Side-chain swaps in a minibinder against calpastatin

Target, calpastatin from Pseudomonadota (possibly a single domain): MGDLRRFVEAQAPVYATALAELKAGHKQSHWMWFVFPQLKALGRSSMAQFYGLHDLIEAHSYWSHPVLGPRLKECVLAVLEVPSKTAHEIFGSPDDLKFCSCLTLFEQVSPDECFGVALERFYGGRRDEKTMALSEDRPTR

Starting minibinder, 67 residues: MKIEEMTLEELMAYQDEMLERFGFPKEKPFNPALKNVLKPFLTPQEYRNYQYMAKIHEAINKKEWEQ

Co-folded model of the target and the binder:
């Protein structure tokens, strides 16, 4: 269930560093799982299981959170302000794939925000197919 | 066996073993983002253990998304 405190607590000591790395266009430290969350079902590791969002309901709660939602928007906008770099150049592998998954998920939560713009710029408008499939299958699983 | 030769399942099991051996708490997953924040409060050996756990963590990260 959506105990979003895990994100607030994980971000508290490192958020300023994470934002600075994004603004510089070069991720250098390990904060991806809790700054750009994705669906839990995409991974098996303890990090993926602990920080993974269970479904669209929890993703909506994350976006609506008075700290977490604004931070996610701030981070995506910071990435969009980086000139002339690809997602791979900014995030490296595999975190560039995680960014796509996060953007795909949150576009479904809030279609009129910056997420679609970022998907167009960094991924040619492609969405993460695994995230799309997992989100569409919610009512029967 | 070298870390880079392990499967994801082997790495996850190895992570659990080393967390136990090094005495890391188990209520939350190991968080490598705290390495620099915690460094002033760690002995040199504790810091090396933290660095080694971060190496395992990164290998898991890569293996999980390369499959």
């Amino acid at each position: 269930m959506g105990d979003l405190r895990r994100f607030v607590e994980a971000q508290a000591p490192v958020y300023a560093t994470a934002l600075a790395e994004l603004k510089a266009g070069h991720k250098q430290s390990h904060w991806m799982w809790f700054v750009f969350p994705q669906l839990k079902a995409l991974g098996r590791s303890s990090m993926a299981q602990f920080y993974g969002l269970h479904d669209l309901i929890e993703a909506h709660s994350y976006w609506s959170h008075p700290v977490l939602g604004p931070r996610l928007k701030e981070c995506v906008l910071a990435v969009l302000e980086v000139p002339s770099k690809t997602a791979h150049e900014i995030f490296g592998s595999p975190d560039d794939l995680k960014f796509c998954s996060c953007l795909t998920l949150f576009e479904q939560v809030s279609p009129d925000e910056c997420f679609g713009v970022a998907l167009e710029r960094f991924y040619g408008g492609r969405r993460d197919e695994k995230t799309m499939a997992l989100s569409e299958d919610r009512p029967t699983r | 066996m070298k870390i880079e030769e392990m499967t994801l399942e082997e790495l996850m099991a190895y992570q659990d073993e080393m967390l136990e051996r090094f005495g890391f708490p188990k209520e939350k997953p190991f968080n490598p983002a705290l390495k620099n924040v915690l460094k002033p409060f760690l002995t040199p050996q504790e810091y090396r253990n933290y660095q080694y756990m971060a190496k395992i963590h990164e290998a898991i990260n890569k293996k999980e998304w390369e499959q």

The site ran across target helices and loops, taking in Glu9, Pro13, His30, Gln38, the stretch from Gly43 to Tyr51, and a patch around Pro94, Leu97 and Lys98. The binder met it with helix 1, a long loop and helix 3. Helix 1 faced target Arg44, the loop lay across Glu9, Pro13, His30, Met47 and Phe50, and helix 3 reached from Ser45 to Lys98. All structures and effects on binding described here were computed, and none was measured.

Mutant 1. According to the prediction, the N61K variant bound the target worse than the starting design. Binder Asn61, in helix 3, had rested against target Pro94 and hydrogen-bonded to Lys98. With lysine there, the complex could not be modelled with confidence. A likely reason was that the swap replaced a hydrogen-bond partner of Lys98 with a repelling positive charge. The starting design was kept.

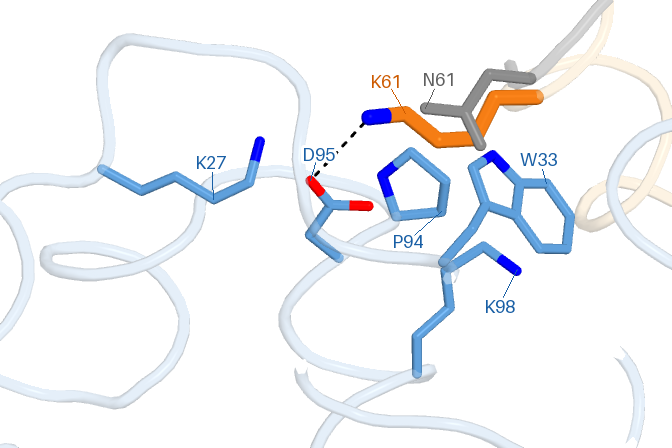
N61K near target Pro94, Asp95 and Lys98, with the old side chain in gray, the new one in orange and target residues in blue. Each close-up shows one of several predicted models, with close polar atoms joined by dashes; the discussion ignores those that don't recur across predictions.

Mutant 2. The binder with P32A+N61D was predicted to outbind the starting design. In the loop, binder Ala32 touched target His30 as the proline had. Asp61 stayed against Pro94 and formed a salt bridge with Lys98, although it also sat near the like charge of target Asp95. Elsewhere, binder Pro29 gained contact with Tyr51, Ala33 with Trp31, and His57 with His30. The salt bridge was a plausible source of the gain, but neither swap was tested alone. Both were carried forward.

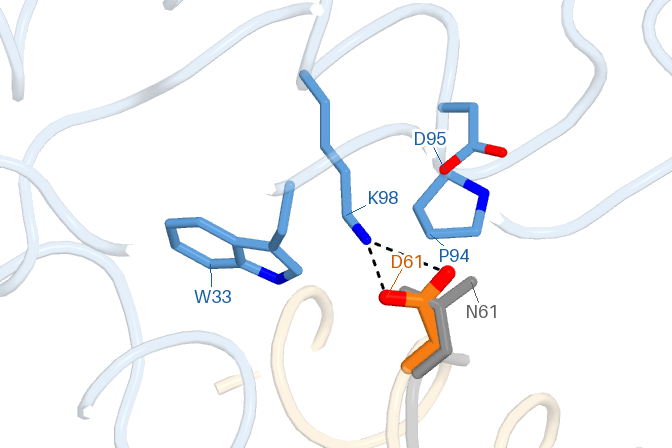
N61D with target Trp33, Pro94, Asp95 and Lys98.

Mutant 3. The A33S variant, modelled in complex with the target, seemed about equal as a binder to the best design so far. Binder Ala33, in the loop, had lain against target Val14 and Trp31, whereas serine touched only Val14. The position apparently tolerated a small polar group, and the Trp31 contact seemed to count for little. The swap was not adopted.

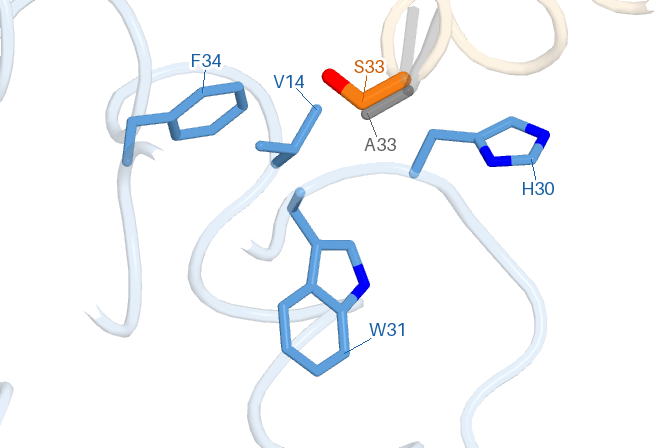
A33S with target Val14, His30, Trp31 and Phe34.

Mutant 4. For K28T, predicted affinity was far lower than for the best design so far. Binder Lys28 had reached from the loop to form a salt bridge with target Glu9. Threonine is short and uncharged and cannot make that ion pair, which may explain why no reliable bound structure emerged. Lysine stayed.

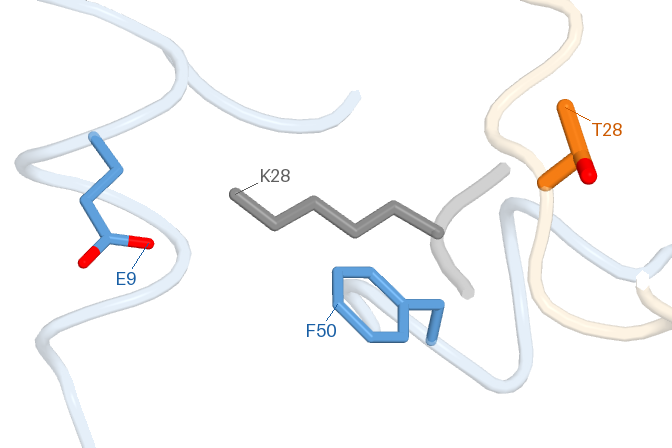
K28T with target Glu9 and Phe50.

Mutant 5. The prediction had D61T binding far worse than the best design so far. The contacts of binder Asp61 with target Pro94 and Lys98 gave way to an uncertain complex. Threonine removed the repulsion from Asp95 but also the attraction to Lys98, and its branched side chain is a poor fit for helices. Together with N61K, this suggested that the position needed a good partner for Lys98. Aspartate was retained.

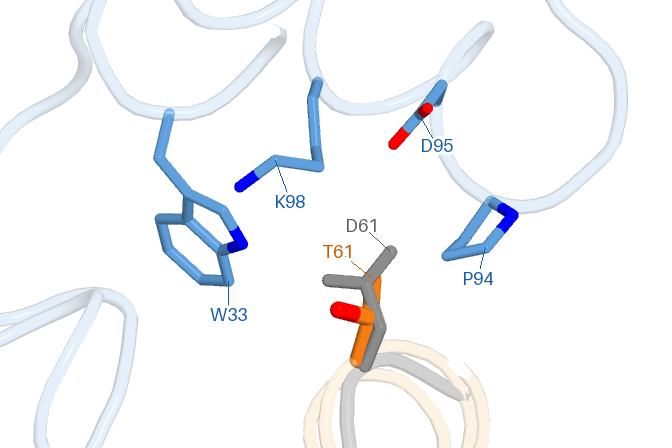
D61T with target Trp33, Pro94, Asp95 and Lys98.

Mutant 6. The binder with N31D was expected to outperform the best design so far. Binder Asn31, in the loop, had leaned on target Phe34, which aspartate only grazed. Binder Lys28 gained contact with Phe50, while Ala33 lost Trp31. The new carboxylate formed no salt bridge with the target, so its own contacts did not explain the gain, though a small adjustment of the loop might have. N31D was carried forward.

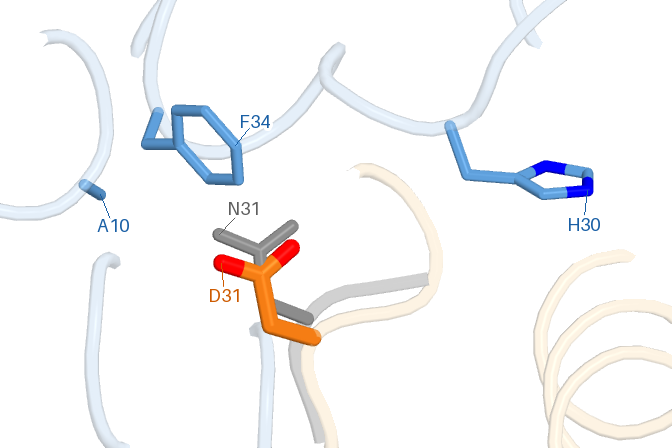
N31D with target Ala10, His30 and Phe34.

Mutant 7. Modelled with the target, P29I seemed a much weaker binder than the best design so far. Binder Pro29 had nestled among target Ser46, Met47, Phe50 and Tyr51, while isoleucine merely brushed Ser46 and Met47. Binder Lys28 also lost Phe50, and Trp65 lost Gln38. Hydrophobicity alone was evidently not enough: the compact proline ring probably both fitted the aromatic patch and held the loop in shape. Proline stayed.

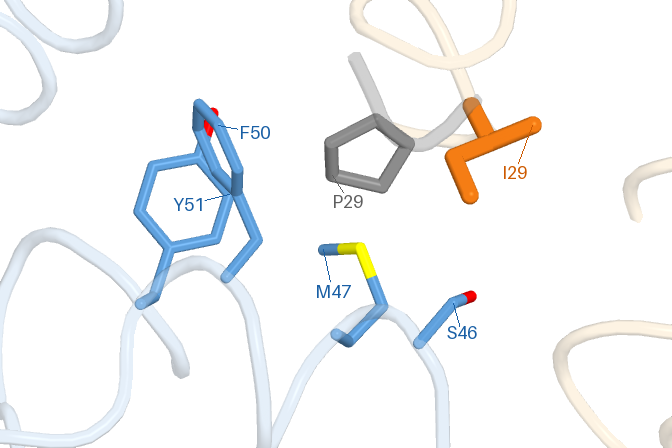
P29I with target Ser46, Met47, Phe50 and Tyr51.

Mutant 8. For Q15L+K28R, computed affinity fell far below that of the best design so far. Binder Gln15, in helix 1, had hydrogen-bonded to target Ser46, and Lys28 had engaged Glu9 and Phe50. Neither replacement kept a lasting contact. Binder Pro29 also lost Tyr51, Ala33 lost Val14, and His57 lost His30. Leucine has no side-chain hydrogen-bonding group, and arginine, though still positive, did not reproduce the salt bridge. The loss could not be divided between the swaps, and both were dropped.

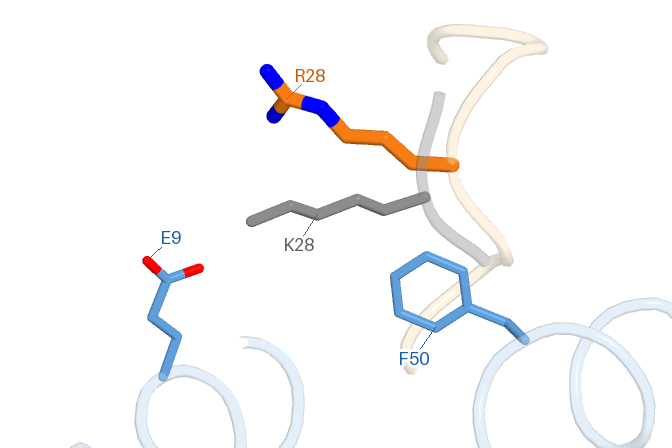
K28R with target Glu9 and Phe50.

Mutant 9. According to the prediction, L8H+E9T+K28L bound far worse than the best design so far. In helix 1, binder Leu8 had lightly touched target Arg44, and binder Glu9 had formed a salt bridge with it. Binder Lys28 had paired with the target's own Glu9. The swaps removed the charged partners of both target residues, and no dependable placement of the binder was found. Either loss could have mattered, as could the histidine. None was kept.

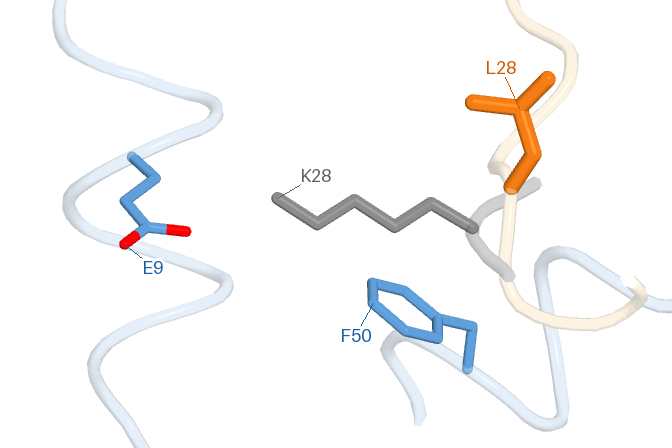
K28L with target Glu9 and Phe50.

Mutant 10. The binder with Q15G+A32S was predicted to fall well short of the best design so far. Glycine gave up the hydrogen bond from binder Gln15 to target Ser46, while Ser32 still touched His30 as alanine had. Binder Lys28 lost Phe50, and Glu58 lost its hydrogen bond to His30. Glycine may also have loosened helix 1. Both mutants lacking Gln15 had fared badly, but each carried a second swap, so its role remained unproven. The pair was discarded.

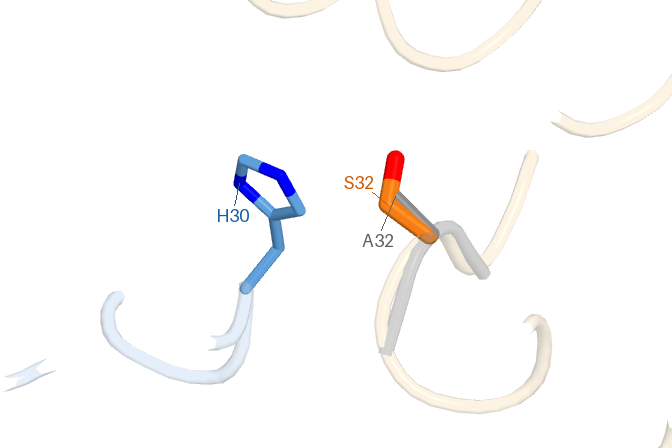
A32S with target His30.

Mutant 11. In the modelled complex, A33L+E64M appeared a far weaker binder than the best design so far. Binder Ala33 had touched target Val14. Glu64, in helix 3, had lain against Gly43 and Ser45, hydrogen-bonding to the backbone of Arg44 and Ser45 and to the Ser45 side chain. The mutant gave no trustworthy structure. Methionine could hardly replace those polar bonds, and leucine may have crowded the loop, but the effects were not separated. Neither swap was kept.

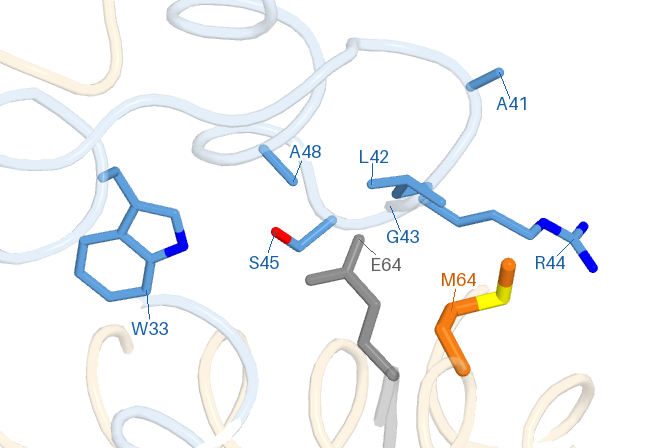
E64M with target Gly43, Arg44, Ser45 and their neighbours.

Mutant 12. For P29Y+P40A+W65Y, expected affinity was much lower than for the best design so far. Binder Pro29 had occupied the patch at target Met47, Phe50 and Tyr51, and Trp65, in helix 3, had fitted among Gln38, Leu42, Pro94, Leu97 and Lys98. Pro40, in helix 2, had no persistent target contact. The mutant's binding mode was unresolved. Tyrosine may have been too bulky at 29 and too small or polar at 65, though no single swap could be blamed. All were dropped.

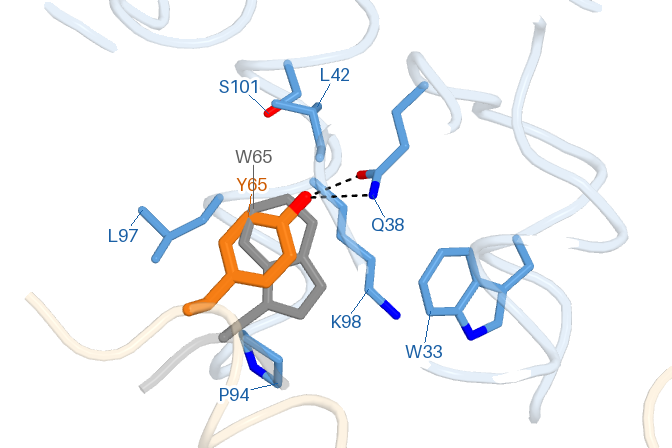
W65Y with target Gln38, Leu42, Pro94, Leu97 and Lys98.

Mutant 13. The prediction had E64R binding far worse than the best design so far. Binder Glu64 had accepted hydrogen bonds from the target's Arg44–Ser45 loop, and with arginine the binder could not be confidently placed. Arginine donates hydrogen bonds, so it was probably a poor match for backbone NH groups, and it brought a positive charge toward target Arg44. Glutamate stayed.

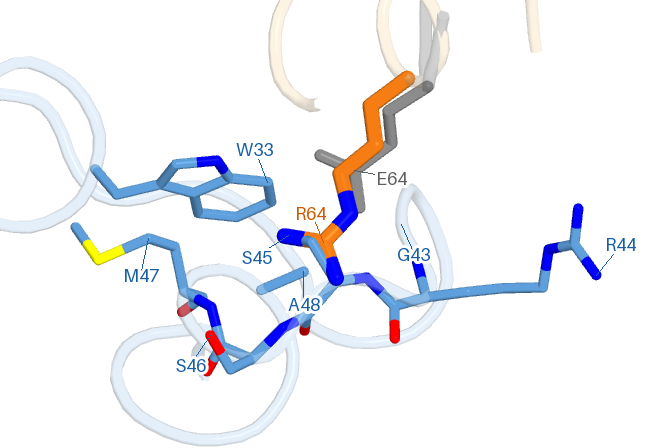
E64R, laid onto the earlier design's pose, with target Gly43, Arg44, Ser45 and Ser46.

Mutant 14. The binder with L8W+W65F was computed to underperform the best design so far by a wide margin. Binder Trp8 lay against target Arg44 and Ser45, where leucine had only skimmed Arg44. Phe65 kept Pro94, Leu97 and Lys98 but no longer reached Gln38 or Leu42. Binder Ala33 gained Trp31 and Asp61 gained Trp33, while Gln15 lost its bond to Ser46 and Pro29 lost Tyr51. The smaller ring may have underfilled its pocket, or Trp8 may have shifted the binder. Neither swap was adopted.

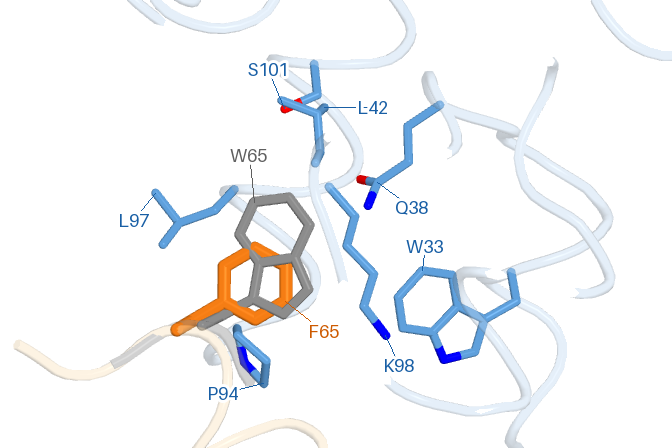
W65F with target Gln38, Leu42, Pro94, Leu97 and Lys98.

Mutant 15. Modelled with the target, E64S seemed a much weaker binder than the best design so far. Serine made only glancing contact with target Ser45 and none of the hydrogen bonds of binder Glu64. Binder Gln15 also lost its bond to Ser46. Taken with the methionine and arginine mutants, this suggested that the target loop needed an acceptor with glutamate's reach, and probably its charge. Glutamate was retained.

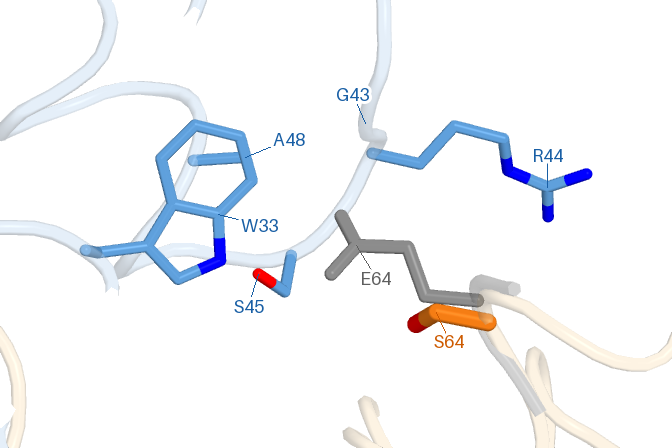
E64S with target Gly43, Arg44 and Ser45.

Mutant 16. For E9D+K26T+A33S, predicted affinity was higher than for the best design so far. Binder Asp9 kept the salt bridge to target Arg44 with a shorter side chain, and Ser33 touched Val14 as alanine had. Loop position 26 made no stable target contact as either lysine or threonine. The contacts therefore did not explain the gain. A33S alone had been neutral in an earlier design, which hinted at the other swaps without isolating either. All three were carried forward.

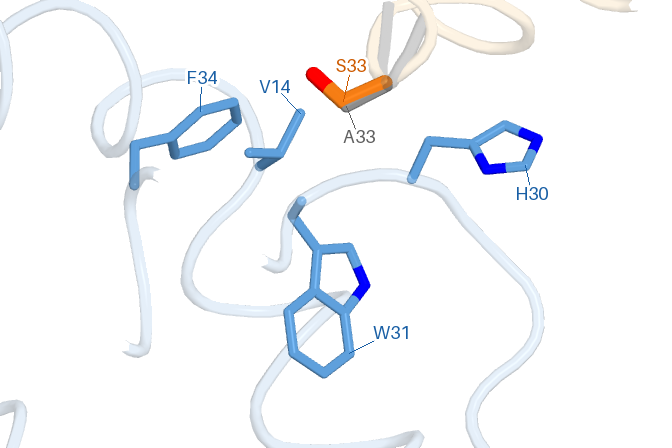
A33S with target Val14, His30, Trp31 and Phe34.

Mutant 17. According to the prediction, K28L bound far worse than the best design so far. Binder Lys28 had paired its amine with target Glu9 while lying against Phe50, and with leucine no credible complex was obtained. Leucine could offer hydrophobic surface to Phe50 but no charge to Glu9. As with threonine, the missing salt bridge was the likely cause. Lysine stayed.

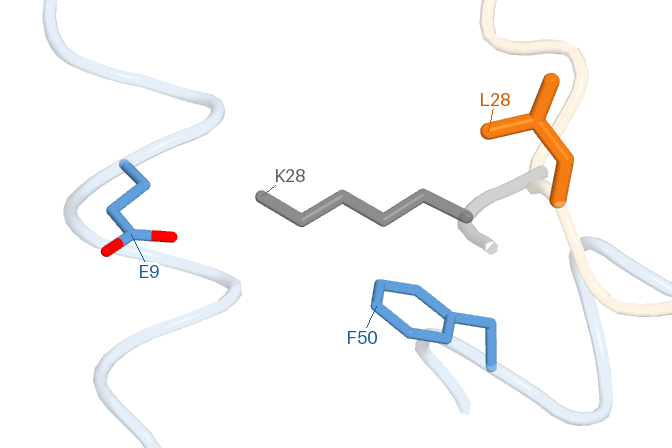
K28L with target Glu9 and Phe50.

The best design overall was mutant 16, which carried E9D+K26T+N31D+P32A+A33S+N61D relative to the start. It was predicted to bind far better than the starting design, and its interface was modelled with confidence.

Final sequence: MKIEEMTLDELMAYQDEMLERFGFPTEKPFDASLKNVLKPFLTPQEYRNYQYMAKIHEAIDKKEWEQ

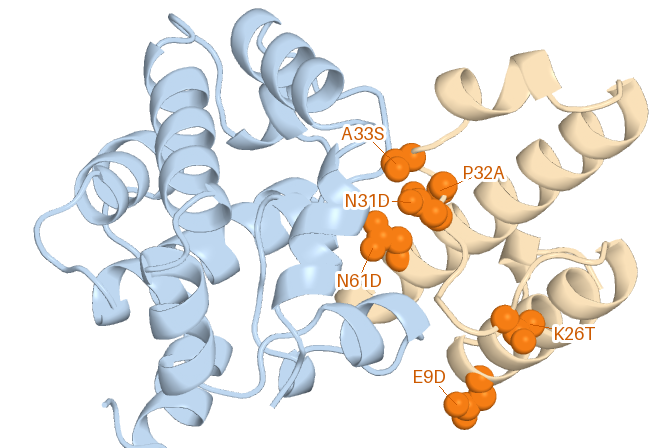
The whole final complex, with the target in pale blue, the binder in pale orange and the side chains that differ from the start as orange spheres.

The predictions favored a binder that kept three residues in particular: Lys28 to pair with target Glu9 and rest on Phe50, Pro29 to fit against Met47, Phe50 and Tyr51, and Glu64 to accept hydrogen bonds from the Arg44–Ser45 loop. They also favored aspartate at binder position 61, opposite target Lys98, despite the nearby Asp95. Tryptophan at 65 for the pocket around Leu97, an acid at 9 for Arg44, and glutamine at 15 near Ser46 were supported less directly, because they were changed only alongside other swaps. In the binder loop, aspartate was preferred to asparagine at 31, and small residues sufficed at 32 and 33, against target His30 and Val14.

The predictions argued against uncharged residues at binder position 28, isoleucine at 29, lysine or threonine at 61, and arginine or serine at 64. Mutants with arginine at 28, tyrosine at 29, methionine at 64 or a smaller aromatic ring at 65 also fared poorly, though always in combination. Overall, the modelled target favored well-placed charges and a close fit over added hydrophobic bulk.